A proline, the last of three in a row, sat in a loop of the target site, offering a nonpolar ring to lean on and a backbone carbonyl to accept a hydrogen bond. The target was a nuclear transport factor 2 family protein from Xanthomonadales.

This was its sequence: MRDPRAGRIGRQGDDIAFVPRDERLHGRTLEEVAMDRDQANALWKLEERFWLGSADFYAAHLAEHALMVLPPPAGMLDRQATIESIGAGARWRRVSFEARHAVTGSPTTAVLAYMAHAERDAPGSTYRAQCSSTYVHEQGQWRLLLHQQTPTAQTDADKG

And this was the starting minibinder, 63 residues long: SLTPEERREEERLIEDIAFYLKYYEGFSPEEIERVKAELFKLPPRERLARLREMREEFKANQL

All structures and binding outcomes here were predicted by computation, and none came from an experiment.

The binder's first helix laid D16, F19 and Y20 along the target's prolines, P71 to P73. Its Y23 rested on target P151 to A153, its Y24 reached target P71, W92 and Y127, and its E25 formed a salt bridge with target R120. The third helix also met the proline loop, then led into a tail, Q62 and L63, that hydrogen-bonded to the target's backbone. Each candidate added mutations to the best binder so far, the working design.

The first candidate, D16G/Y23R, was inferior to the start by the score. Glycine gave up most of the aspartate's contact with target P72 and P73. Arginine kept target P151 and hydrogen-bonded to the T152 backbone, but lost the tyrosine's packing on T152 and A153. Either loss of surface could have mattered, and neither mutation was kept.

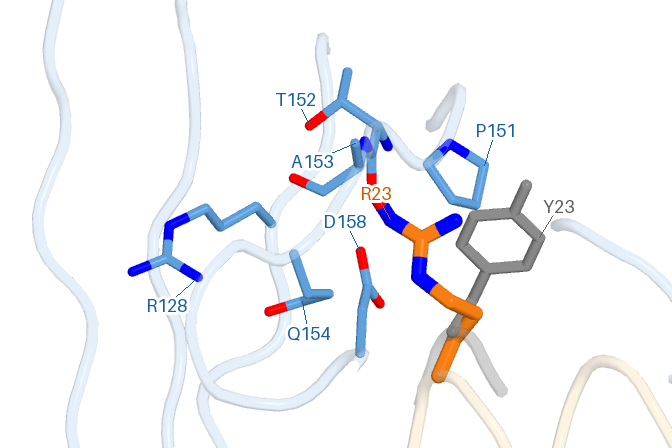
Y23R is shown near target P151, T152 and A153, with the old side chain in gray, the new one in orange and target residues in blue. Each close-up shows one of several predicted models, with close polar atoms joined by dashes; the discussion ignores those that don't recur across predictions.

F58Y/K59A was superior by the score. In the third helix, tyrosine only grazed target P73, as phenylalanine had. Alanine still touched target P73 and A74, though the backbone hydrogen bond to S85 disappeared, and binder R55 gained a bond to the P73 backbone. The long lysine was perhaps unnecessary beside this nonpolar loop, but the credit belonged to the pair, and both entered the working design.

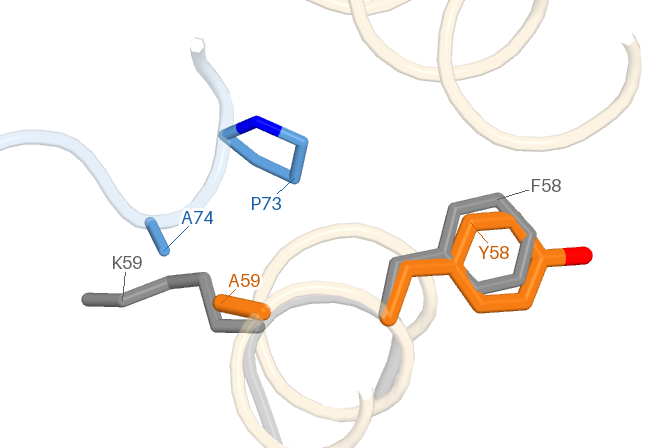
F58Y/K59A is shown beside target P73 and A74.

With D16W/A60S, the score hardly moved, and the working design stayed. Tryptophan lay on target P72 and P73 as aspartate had, and serine took over alanine's contact with target A88. Even a large ring had found no new partners.

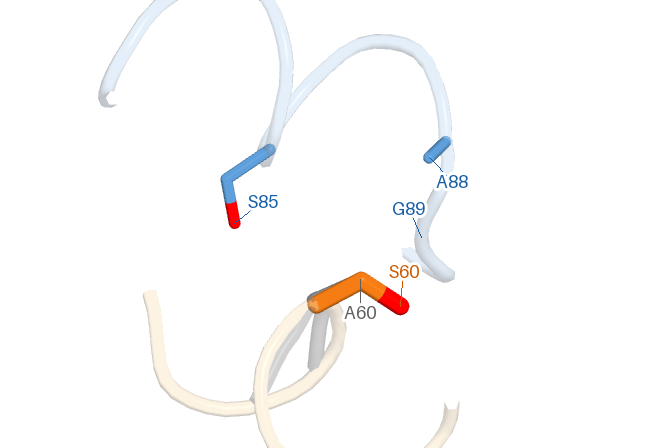
A60S is shown with target S85, A88 and G89.

N61Y/L63M proved far inferior by the score. Binder N61 had hydrogen-bonded to target A90 and R120, whereas tyrosine merely rested against them. The terminal leucine had nestled among target M68, L70, T82 and I86; methionine kept M68 but shifted toward F50, W51 and H147, losing the backbone bond to W92. The new packing apparently did not repay what was lost.

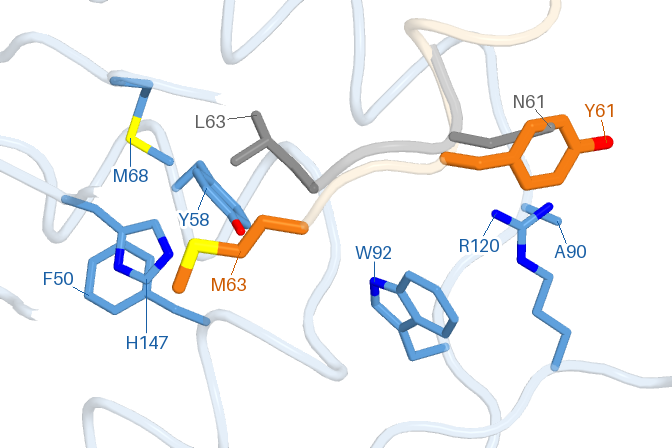
N61Y/L63M is shown among target F50, M68, A90, W92, R120 and H147.

The candidate A59L/Q62R was far inferior to the working design. Binder A59 and Q62 had both fitted against target P73 and A74, with the glutamine bonding to the loop's backbone. Larger side chains may have crowded that spot, but the binder could not be placed reliably, so there were no new contacts to check.

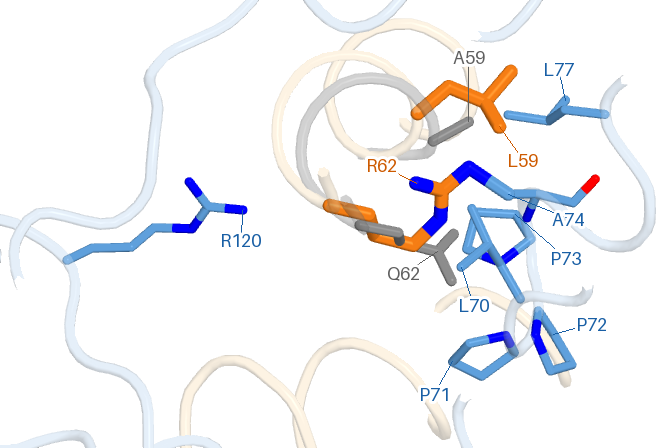
A59L/Q62R is shown by target L70 through A74, L77 and R120.

By the score, Y24K/A60L was far inferior. Lysine preserved the tyrosine's contacts with target W92 and Y127 and added a hydrogen bond to Q149, yet no longer touched P71 or P151. Leucine stayed on target A88 and added S85, while binder F19 slipped off target P71. A flexible chain may have been a poor substitute for a flat ring among prolines and aromatics, although the leucine could have contributed.

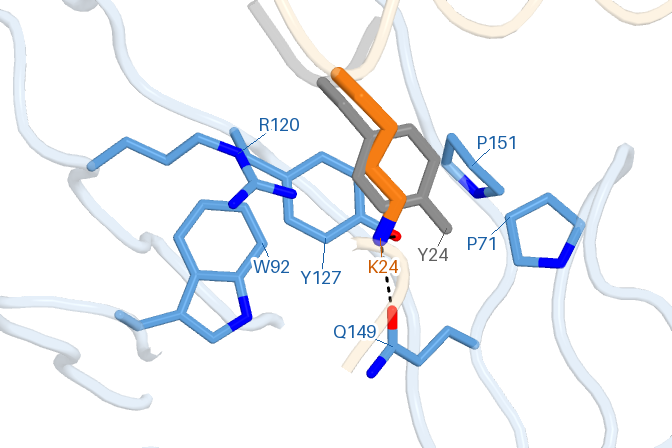
Y24K is shown amid target P71, W92, Y127, Q149 and P151.

F19V/Q62W came out far inferior by the score. Valine traded target P71 and P151 for P72. Tryptophan still bonded to the loop's backbone and spread onto target P71 and Y127, the very residues that binder Y24 now lost. That suggested a bulky newcomer gaining contacts at its neighbor's expense.

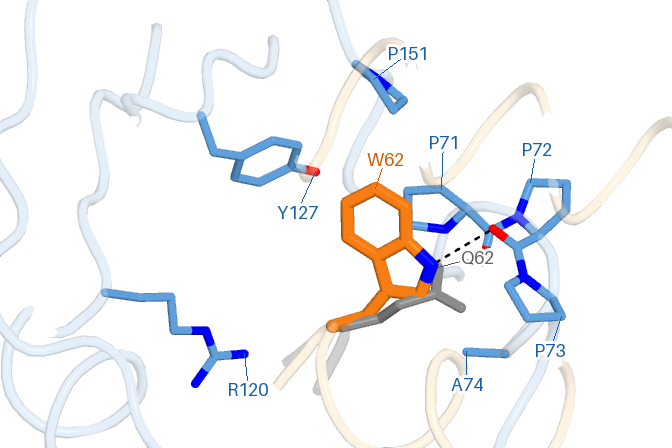
Q62W is shown with target P71 through A74 and Y127.

Next came Y23R/Y24W, which was far inferior by the score. The adjacent tyrosines had covered the target from P71 and W92 across to A153, with a hydrogen bond to Y127. Replacing both may have unseated the first helix, but the prediction gave no trustworthy arrangement to inspect.

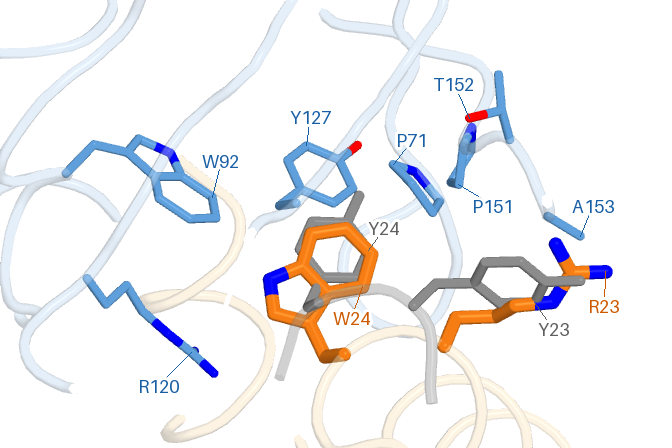
Y23R/Y24W is shown near target P71, W92, Y127 and P151 through A153.

For D16F/Y58D, the score was far inferior. Phenylalanine kept the contacts with target P72 and P73, and position 58 lost only a glancing touch on P73. Elsewhere, binder Y24 left target P71, binder E25 lost its salt bridge, and binder R55 lost its bond to target P73. The local contacts explained little; possibly the ring at 58 had helped support the binder's own fold.

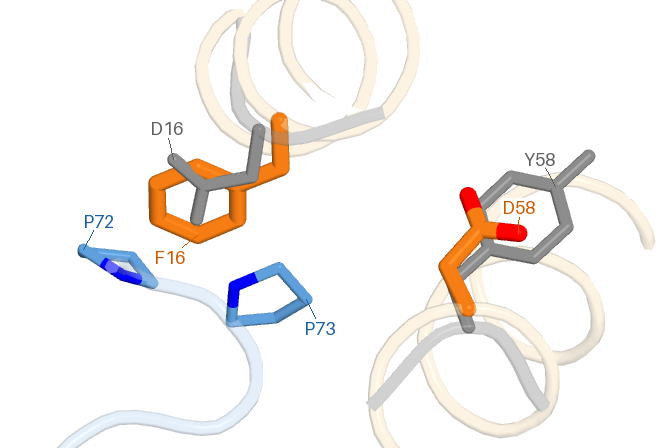
D16F/Y58D is shown with target P72 and P73.

The pair F19L/Q62N was far inferior by the score. Leucine left target P71 and P151 and only skimmed P72. Asparagine, one carbon shorter than glutamine, held target A74 but lost the P71 backbone bond and the packing on P73. It seemed too short to span the loop, though its effect was not isolated.

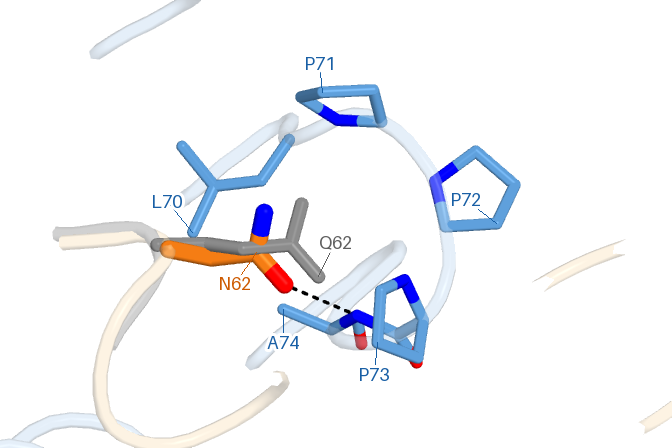
Q62N is shown alongside target L70 through A74.

Y23H/A60K scored as inferior to the working design. Histidine retained target P151 but not T152 or A153, while lysine touched target A88 just as alanine had. The smaller, more polar ring's reduced coverage was the visible change and a plausible cause.

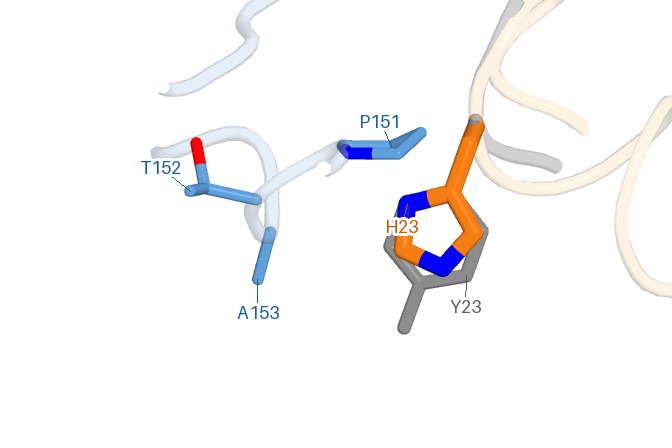
Y23H is shown against target P151, T152 and A153.

The score placed Y24E/A60G as far inferior. Glutamate made a salt bridge with target R120 and still touched Y127, but surrendered P71, W92, P151 and the Y127 hydrogen bond. Glycine exchanged packing on target A88 for a backbone bond to S85. As with lysine at 24, a new polar link appeared insufficient to replace the ring.

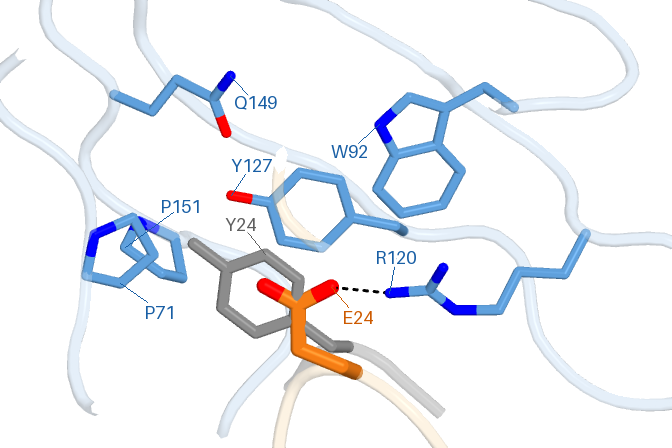
Y24E is shown among target P71, W92, R120, Y127 and P151.

Q62L/L63P, changing the whole tail, was far inferior by the score. Leucine at 62 still touched target A74 but had no amide to offer the loop's backbone. Proline kept target L70 and R91 and reached Q149, losing M68, T82, I86 and the bond to W92. The tail probably needed both its polar links and its nonpolar reach.

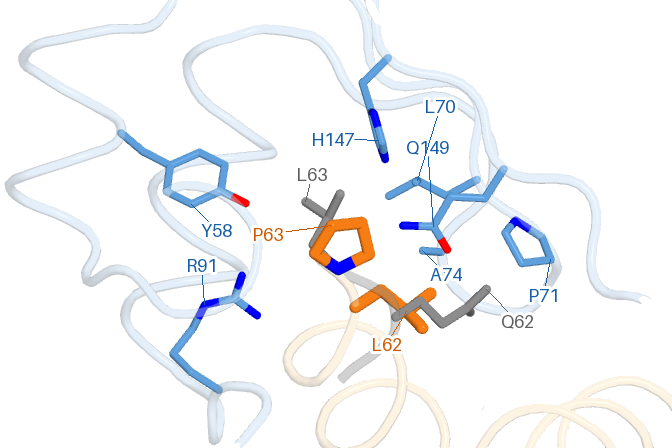
Q62L/L63P is shown with target L70, P71, A74, R91 and Q149.

A60G/L63G also finished far inferior by the score. Position 60 left target A88 for faint contacts nearby. Glycine at 63 kept the backbone bonds to target R91 and W92 but none of leucine's packing. Backbone bonding alone seemed inadequate, and the glycines may also have loosened this end of the binder.

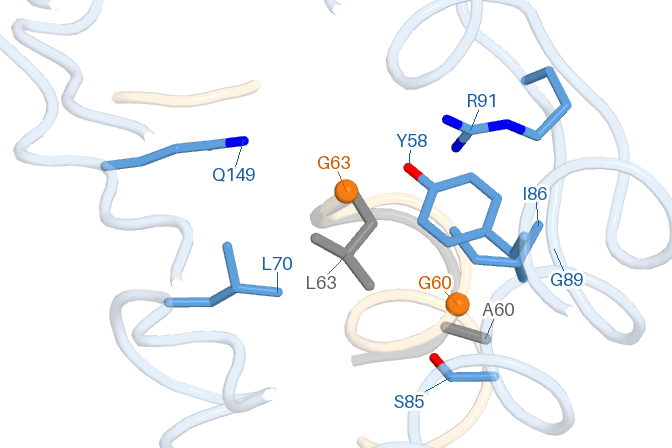
A60G/L63G is shown near target L70, S85, I86, G89 and R91.

The candidate Y23F/R55K was about level by the score and was not kept. Phenylalanine held target P151 and T152, though not A153, and lysine packed against target P73 where arginine had hydrogen-bonded. Neither the hydroxyl at 23 nor the bond from 55 looked essential.

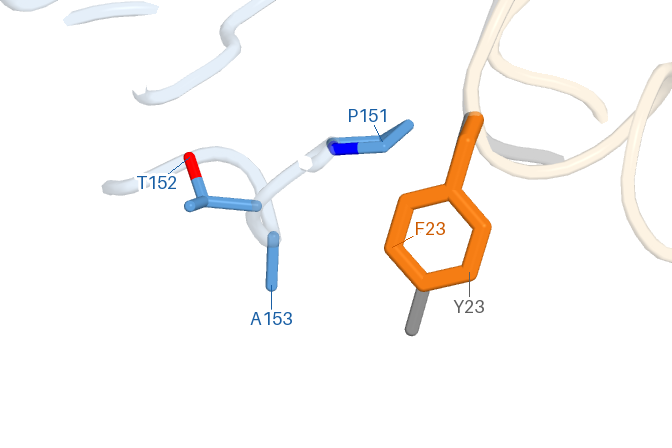
Y23F is shown beside target P151, T152 and A153.

F19T/R55H was superior by the score and joined the working design. Threonine gave up target P71 and P151, scarcely reaching P72, and histidine rested on target P73 without arginine's hydrogen bond. Binder Y20 gained contact with that proline while binder Q62 lost it; binder Y24 left target P151, and the salt bridge from binder E25 disappeared. These contacts did not explain the gain. The result did suggest that the earlier candidates mutating F19 had suffered more from their changes at Q62.

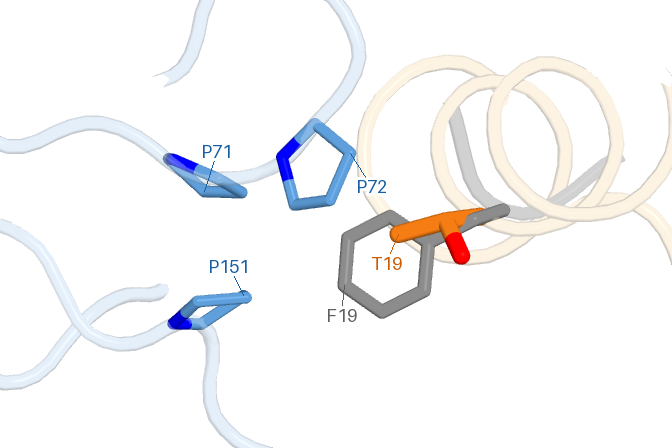
F19T is shown with target P71, P72 and P151.

Against this new working design, R50K/Y58F made little difference to the score and was set aside. Neither residue at binder position 50 made lasting contact with the target, and either ring at 58 just brushed target P73. This hinted that K59A had mattered more in the earlier F58Y/K59A pair, though it was never tested alone.

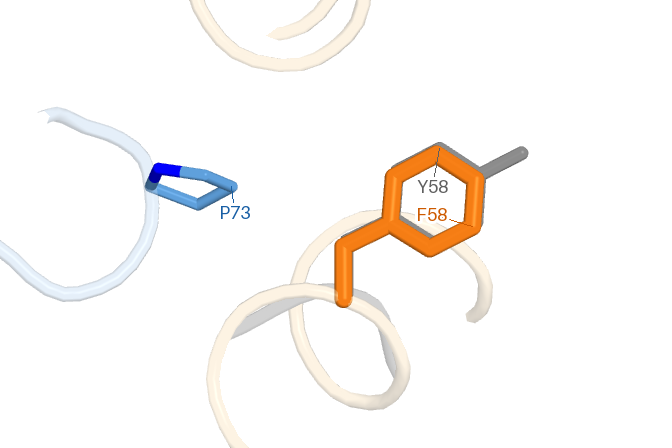
Y58F is shown near target P73.

The best design overall therefore carried F19T/R55H/F58Y/K59A. It was far superior to the start by the score, and its interface was predicted with confidence.

Its sequence was: SLTPEERREEERLIEDIATYLKYYEGFSPEEIERVKAELFKLPPRERLARLREMHEEYAANQL

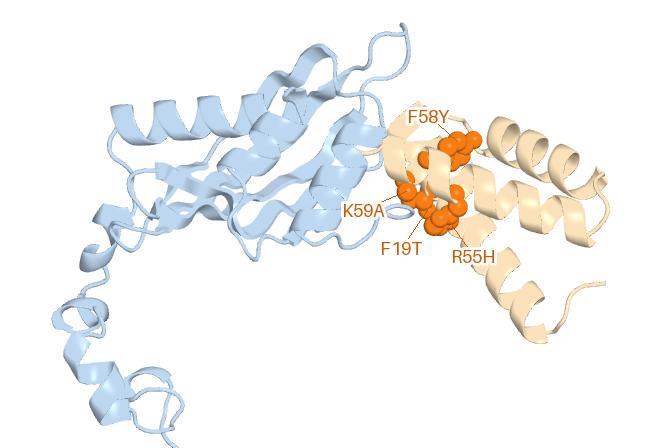
The final complex is shown with the target in pale blue, the binder in pale orange and the side chains of F19T/R55H/F58Y/K59A as orange spheres.

So what did this target want? The predictions favored a binder anchored by positions 23 and 24 in the first helix and 62 and 63 in the tail, a reading inferred from paired mutations. At 24 they favored tyrosine, packed among target P71, W92 and Y127 and hydrogen-bonded to Y127. At 23, tyrosine or phenylalanine could cover target P151 and T152. At 62, glutamine had the length and the amide to reach the backbone of target P71 and A74, and at 63, leucine fitted against target L70, T82 and I86.

Around those anchors, the predictions favored a small alanine at 59 against the proline loop, an aromatic ring at 58, threonine at 19 together with histidine at 55, and the original asparagine at 61. The changes to avoid were those found in the inferior candidates: a charge in place of the ring at 23, 24 or 58, a bulkier, shorter or nonpolar replacement for Q62, and anything that removed or redirected the packing of the terminal leucine.